# Mutating a minibinder against a Planctomycetota hydrolase

The target is a hydrolase from a Planctomycetota bacterium, possibly one domain of it: MTGPAIVVDFDGTICEHQFPDVGPPKMGVKEALERFRQLGLRIIIHSVRTASYWREAAKQDPSLDPDRQAQLIRNYMAEHQLPFDEILMADKPLAIAYIDDNAIRFEDNWWEITQAIEQHVRVMGGAPQSNARRKT

The starting binder is: SPEEAEEFRRKAREAREALEEAKRTGDPSRLVRLVLRLFGGMPEAIAMFLLAAGMPSPEAKEEMRRLFREKGGKPSAEELVEILLRH

A model of the two together, with the target as the first chain:
Amino acid sequence: MTGPAIVVDFDGTICEHQFPDVGPPKMGVKEALERFRQLGLRIIIHSVRTASYWREAAKQDPSLDPDRQAQLIRNYMAEHQLPFDEILMADKPLAIAYIDDNAIRFEDNWWEITQAIEQHVRVMGGAPQSNARRKT
Amino acid sequence: SPEEAEEFRRKAREAREALEEAKRTGDPSRLVRLVLRLFGGMPEAIAMFLLAAGMPSPEAKEEMRRLFREKGGKPSAEELVEILLRH
């Protein structure tokens, strides 16, 4: 799988937030991820669950081991038929906020996000006037 | 890394001491201030840390799950710590 990537959080974004457990899929997430795949995007999941910071914790609760947390996410995605390409094991900083000009804040709006991403990819991928931008 | 593991163990020991104090006094303020200082009120990080430090009982874990659901993923540090006092 090659191509531009989209990086997606897990708890509260792909699934309803029931931490430490995993809730049911968010409304519209399956359709969104399927559409991203159709657009040629590589889907990367990046979660604090897989941070190496928790490896010492695994001595108290083996389920908190980052590799086991990654497997939990993989199993969940398969169970719910949610496409993805990679779980990023590089540490996600434990941060109060992530500020980035390429970021999209998730607000239970998978349909709107999908439309925005589709438009962005269309402009990037072959619009006859590639310097025209509708939005960022 | 070995440095991160050592730092985690120091934080966990401090948190356990703060929980013991909270249980003895009925006042969780020291533990709340500790997790806010360490994690800035980021509830997943606080919850992972408490789980990692071995502090929640099975009943407390279940209550944490329910709290996250009820609060839309945004429980306060105080709410999370108070679960430990109830169990």

All structures and outcomes here are computed rather than measured, and real binding may differ.

## The surfaces around target L94 and A57

Step 1 combines F39W, M42Y and F68K. Binder F39 rests on target L94, binder M42 on target L94 and A95, and binder F68 on target H17, Q18 and F19. The variant shows greatly reduced predicted binding, and the starting design remains the current lead. The model cannot place the variant reliably. Larger rings may crowd target L94, or lysine may replace an aromatic contact poorly, but these effects cannot be separated.

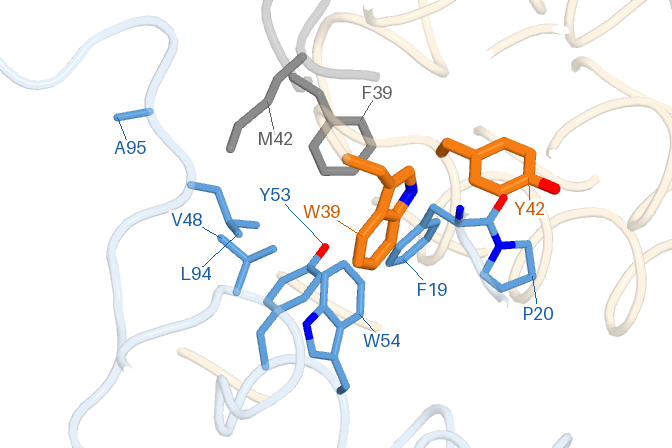
Binder M42Y and F39W are laid onto the earlier pose near target L94 and A95, with old side chains gray, new ones orange and target residues blue. Throughout, dashed lines are the polar contacts of just the one model drawn; the discussion ignores those that don't recur across predictions.

Step 2 makes one change, A52G, removing a binder methyl group that lies against target A57. The predicted outcome for binding is an improvement, and this becomes the current lead. The glycine only grazes target A57, Q60 and L64, while binder A45 gains contact with target W54. Removing the methyl probably lets helix 3 settle closer.

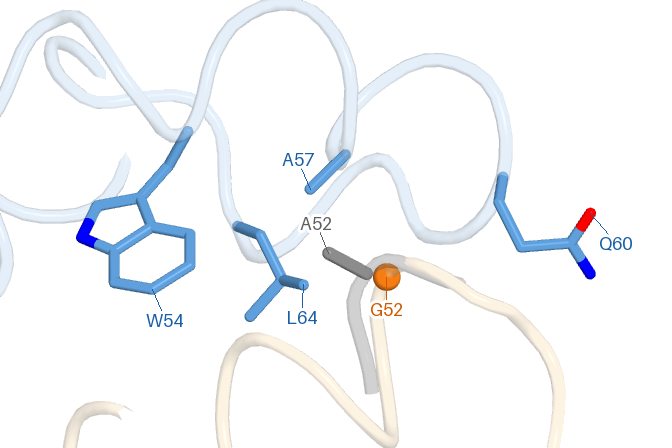
Binder A52G is shown with target W54, A57, Q60 and L64.

Step 3 is E4R, reversing the charge of a binder glutamate near the negative D91 of the target. The model expects binding to hold about level, and the mutation is not kept. The arginine forms a salt bridge with target D91. Such a pairing may gain little when water already screens the charges.

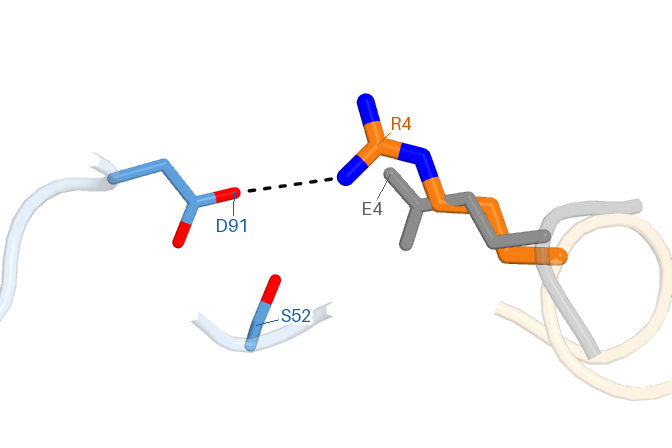
Binder E4R appears beside target S52 and D91.

## Target F19 and Y53

Step 4 pairs K11N with A47F. Binder K11 just brushes target Y53, and binder A47 contacts target F19. For predicted binding, the pair is beneficial, and both are carried forward. Binder N11 hydrogen bonds to target Y53, and binder F47 covers target F19 and P20. Binder E4 also gains a hydrogen bond to target S52, while binder L51 leaves target P20. The polar contacts, the broader nonpolar cover or both could be responsible.

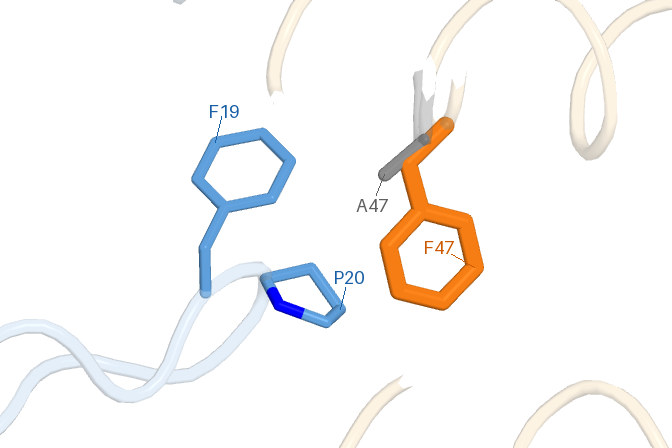
Binder A47F is drawn with target F19 and P20.

Step 5 is E44L, at a binder glutamate lying against target H17 and F19. With this mutation, binding would probably be improved, and it joins the current lead. The leucine keeps both neighbors and adds target V48. Binder L51 now reaches target F19, though binder M48 loses target L64. Leucine likely suits this partly nonpolar site because it fills space without the cost of burying a charge.

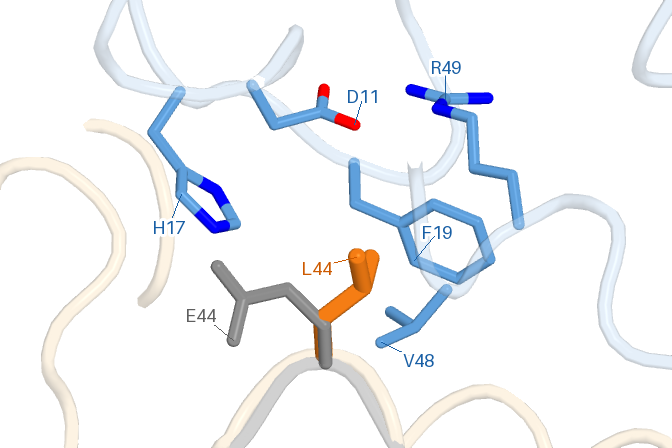
Binder E44L is shown among target D11, H17, F19, V48 and R49.

Step 6 introduces F8Y and N11W. Binder F8 lies across target Y53, E56 and A57, and binder N11 hydrogen bonds to that same tyrosine. Once both are made, the modelled interaction is undermined, so neither is kept. Binder Y8 retains its neighbors, but the tryptophan hardly meets target Y53. Binder E4 and E7 lose their packing against target S52 and Y53, respectively. Trading a compact hydrogen bonding group for a bulky ring may unseat helix 1, although F8Y could contribute.

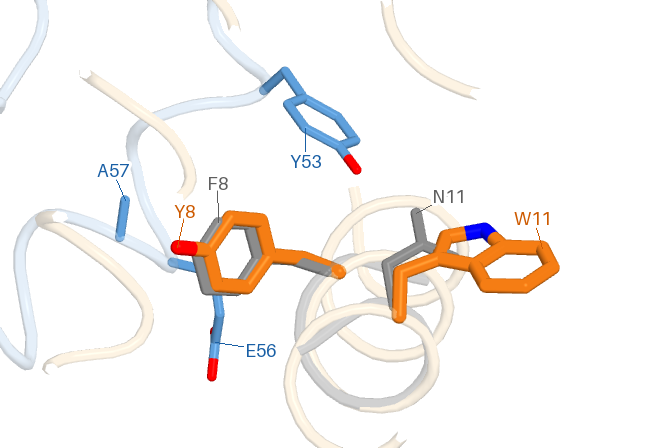
Binder F8Y and N11W appear with target Y53, E56 and A57.

Step 7 combines R9K and L51W. Binder R9 makes a salt bridge with target E56, close to the positive target K59, and binder L51 contacts target F19 and L64. The variant shows reduced predicted binding and is set aside. The lysine still touches target E56, but without the bridge. The tryptophan meets target P20 and L64 and hydrogen bonds to target D61, yet binder M42, A45 and F47 all lose packing. The missing bridge, a displaced helix 3 or both may outweigh the new bond.

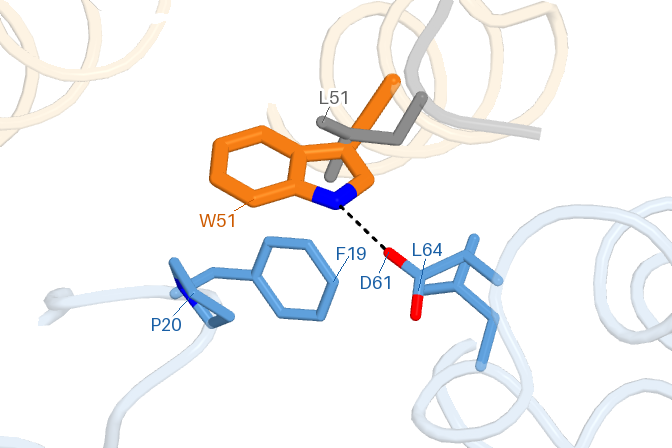
Binder L51W is drawn with target F19, P20, D61 and L64.

## Target H17 and the neighboring surfaces

Step 8 makes the changes L44Y and F68G. Binder L44 contacts target H17, F19 and V48, and binder F68 rests on target H17. The predicted outcome is a decline in binding, and the current lead stands. The tyrosine keeps the leucine's partners, but the glycine makes no lasting contact. Binder L51 loses target F19, while binder M48 regains target L64. Glycine both removes a ring and tends to destabilize helices, a plausible cause that is not tested alone.

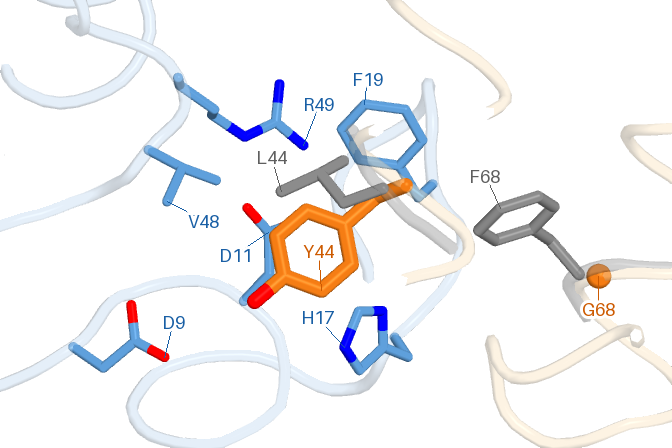
Binder L44Y and F68G are shown near target D11, H17, F19 and V48.

Step 9 brings together E7A, L44E and G54L. Binder E7 leans on target Y53, binder L44 on target H17, F19 and V48, and binder G54, in a loop, skims target Q60. The model expects binding to fall sharply, and none is kept. No dependable complex emerges. Earlier leads tolerate glutamate at binder position 44, so that reversal is probably only part of the cause. Shortening binder E7 or stiffening the loop may add to it.

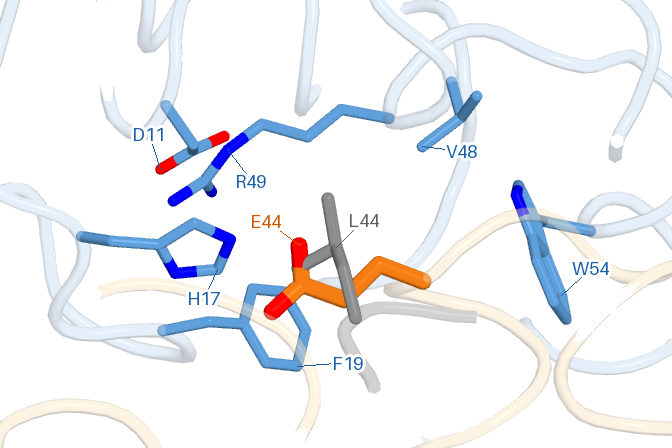
Binder L44E is laid onto the earlier pose near target H17, F19 and V48.

Step 10 combines F39M, F47W and F68Y. Binder F39 touches target Y53 and L94, binder F47 touches target F19 and P20, and binder F68 touches target H17. For predicted binding, the set is beneficial, and all three enter the current lead. The methionine and tryptophan keep their predecessors' partners. The tyrosine hydrogen bonds to target H17 and lies along target H17, Q18 and F19. Binder G40 gains a backbone hydrogen bond with target I96, while binder L44 and A45 lose target V48 and W54, respectively. The added hydroxyl may anchor helix 4, and flexible methionine may let the adjacent loop approach, but no mutation can be credited alone.

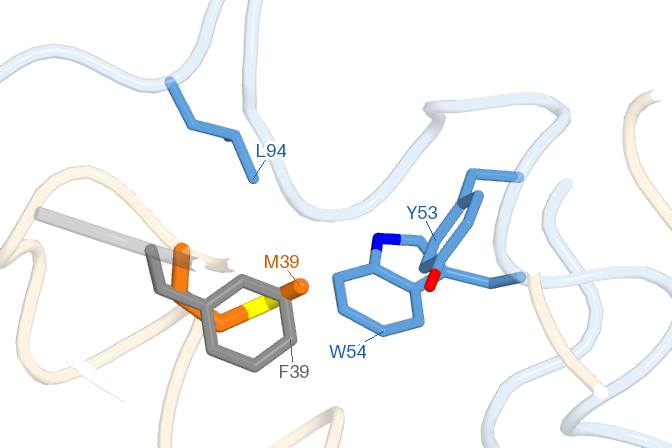
Binder F39M appears with target Y53, W54 and L94.

## The region of target Y53, W54 and L94

Step 11 pairs A45F with G73Y. Binder A45 sits against target L94, and binder G73, in a loop, lightly touches target H17. With these mutations, binding would probably be severely compromised, so both are dropped. The model finds no convincing bound arrangement. Phenylalanine may not fit the alanine's space, and the loop may need glycine's flexibility.

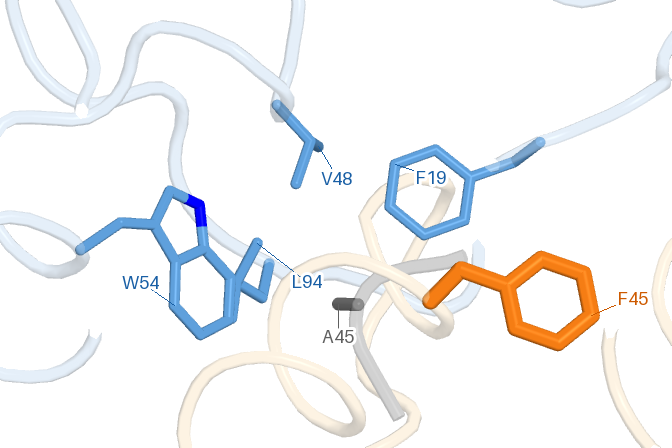
Binder A45F is laid onto the earlier pose among target F19, V48, W54 and L94.

Step 12 introduces L44H and M48I. Binder L44 now contacts target D11 and F19, and binder M48 contacts target F19, R49 and W54. Once both are made, the modelled interaction is badly undermined, and neither is kept. The binder's placement becomes uncertain. Histidine brings polarity to a site that seems to prefer leucine, and branched isoleucine may lack methionine's reach.

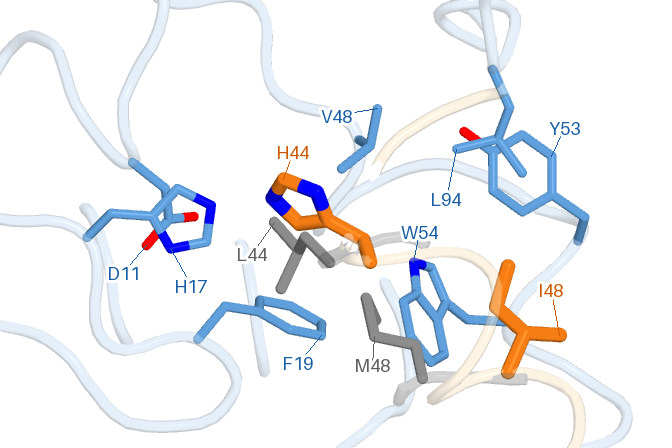
Binder M48I and L44H are drawn with target D11, H17, F19, V48 and W54.

Step 13 is E7Y alone, at the binder glutamate resting on target Y53. The variant shows greatly reduced predicted binding and is discarded. There is no trustworthy complex to inspect. A ring might obstruct the approach of helix 1, but the original contact does not explain so large an effect.

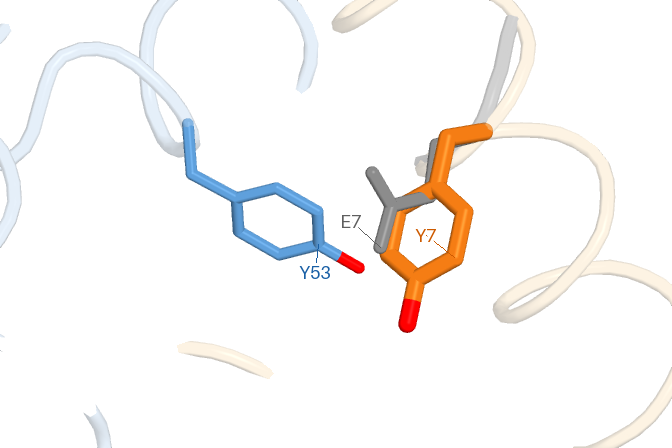
Binder E7Y is laid onto the earlier pose beside target Y53.

Step 14 makes the changes M48Y, L51I and R69K. Binder M48 touches target F19, R49 and W54, binder L51 touches target F19 and L64, and binder R69 touches target Q18. The predicted outcome is a steep decline in binding, leaving the current lead in place. The new tyrosine hydrogen bonds to target Q69, but both it and the isoleucine miss target F19, and the lysine finds no stable partner. Binder Y68 loses its hydrogen bond to target H17 and its contact with target Q18, and binder M39 leaves target Y53. Together, the mutations appear to loosen the hold on the target's H17 to F19 loop.

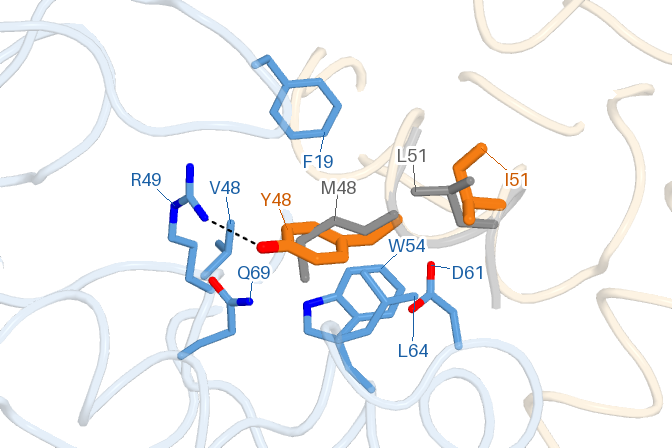
Binder M48Y and L51I are shown with target F19, R49, W54, L64 and Q69.

Step 15 is A45W, enlarging the binder alanine that faces target L94. The model expects binding to fall steeply, and alanine stays. The variant cannot be positioned with confidence. Because this mutation stands alone, it supports the inference that the site has little spare room.

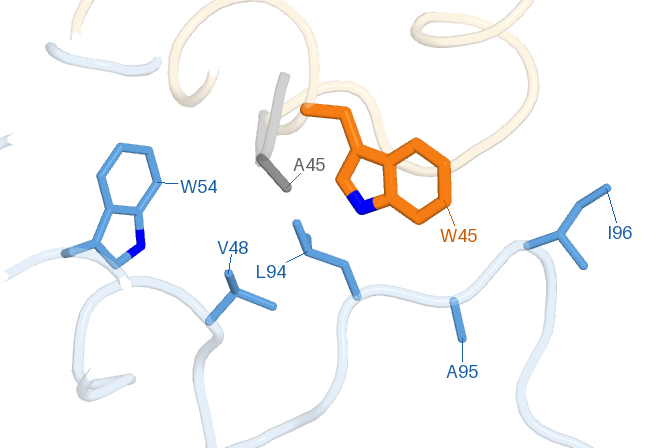
Binder A45W appears among target V48, W54, L94, A95 and I96.

## From target S52 across to F19

Step 16 pairs E4Q with A45Q. Binder E4 touches and hydrogen bonds to target S52, near target D91, and binder A45 contacts target L94. For predicted binding, the pair is very harmful, and it is not kept. Binder Q4 moves to target Y53 and binder Q45 to target F19. The backbone bond to target I96 disappears, and binder M42 and W47 lose target V48 and P20, respectively. The binder seems to shift, perhaps through crowding at position 45, the lost bond at position 4, or both.

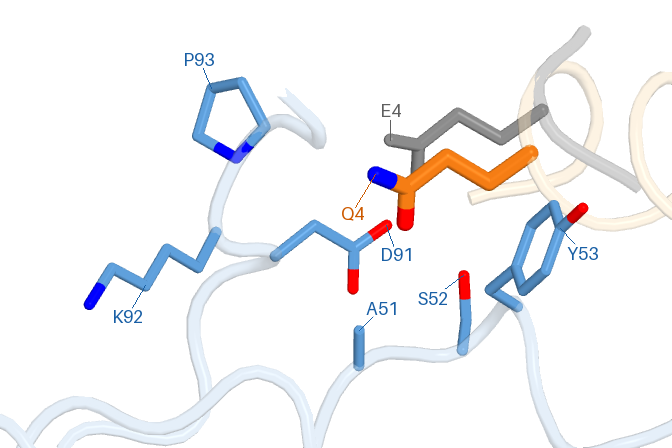
Binder E4Q is shown near target S52, Y53 and D91, with the old binder laid onto the new pose.

Step 17 combines E7K and L44Y. Binder E7 contacts target Y53, and binder L44 contacts target D11 and F19. With both made, binding would probably be severely compromised, and the current lead is retained. The model settles on no reliable complex. Tyrosine at binder position 44 still allows one in step 8, which casts suspicion on E7K, although the surrounding residues have since changed.

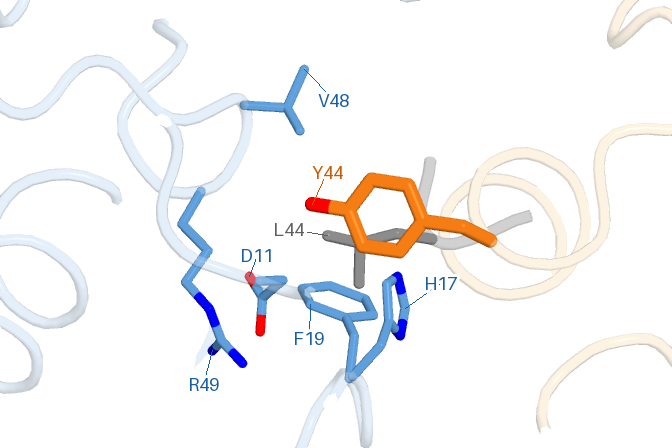
Binder L44Y is drawn with target D11, H17, F19, V48 and R49.

Step 18 introduces M39Y, M48A and Y68S. Binder M39 contacts target Y53 and L94, and binder M48 contacts target F19, R49 and W54. Binder Y68 spans target H17 to F19, hydrogen bonding to the histidine. Once these are made, the modelled interaction is greatly weakened, and none is kept. Binder Y39 hydrogen bonds to target Y53, and binder S68 to the backbone of target F19. However, the serine loses the ring's packing, the alanine misses target R49, and the backbone bond to target I96 is gone. New hydrogen bonds and extra contacts from binder L44 and A45 apparently cannot repay these losses.

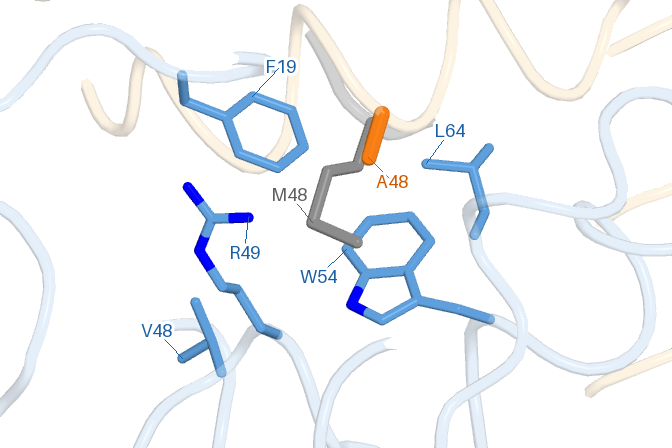
Binder M48A appears with target F19, V48, R49, W54 and L64.

Step 19 pairs E4Q with F49Y. Binder E4 hydrogen bonds to target S52, and binder F49 rests on target W54. The variant shows greatly reduced predicted binding and is set aside. The glutamine only skims its neighbors, and the tyrosine has no consistent target contact. Binder E7, F8 and N11 all lose their hold on target Y53, although binder M48 now reaches it and binder G41 bonds to the backbone of target I96. A poorly accommodated hydroxyl or a loosened helix 1 could be responsible.

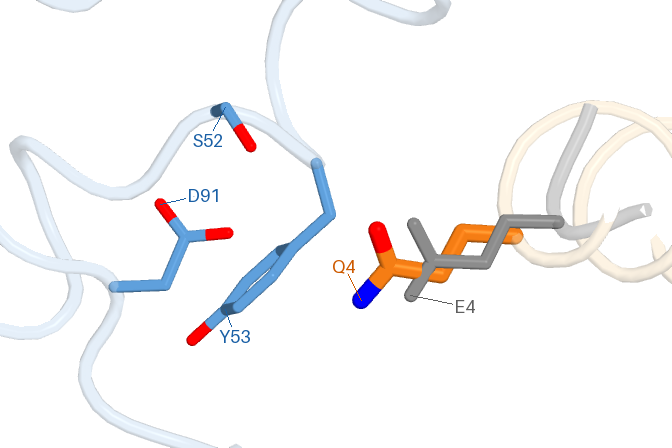
Binder E4Q is drawn beside target S52, Y53 and D91, with the old binder laid onto the new pose.

## The whole interface

The best design is the lead from step 10, which differs from the start by K11N, F39M, E44L, A47W, A52G and F68Y. It is predicted to bind far better than the starting binder, with a confidently modelled interface.

Its sequence is: SPEEAEEFRRNAREAREALEEAKRTGDPSRLVRLVLRLMGGMPLAIWMFLLGAGMPSPEAKEEMRRLYREKGGKPSAEELVEILLRH

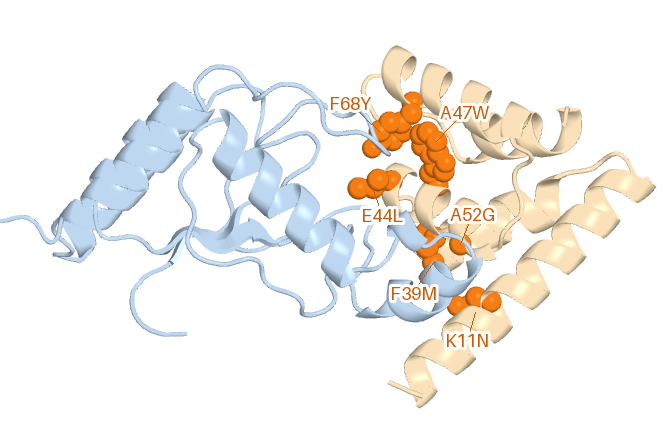
The final complex shows the target in pale blue and the binder in pale orange, with side chains that differ from the start as orange spheres.

The predictions favor a binder that surrounds target F19 with nonpolar side chains: leucine at binder positions 44 and 51, an aromatic ring at 47 and methionine at 48. Tyrosine at 68 adds packing and a hydrogen bond to target H17, while binder R65 pairs with target D21 and binder R69 meets target Q18. Binder M39 and M42 cover target L94, binder F49 meets target W54, and binder G40 bonds to the backbone of target I96. Small residues are favored at binder positions 45 and 52, alanine and glycine respectively.

Along helix 1, the predictions favor keeping binder E7, F8 and N11 around target Y53, with binder R9 paired to target E56. Binder position 4 is less clear: arginine is neutral in an early lead, while glutamine fares badly but is never tried alone.

The clearest things to avoid are bulk at binder position 45, tyrosine at 7 and glutamate at 44. With less certainty, since the mutations come in groups, the predictions also disfavor other replacements of binder E7, shrinking binder residues 48 and 68, and gaining a hydrogen bond at the expense of existing packing.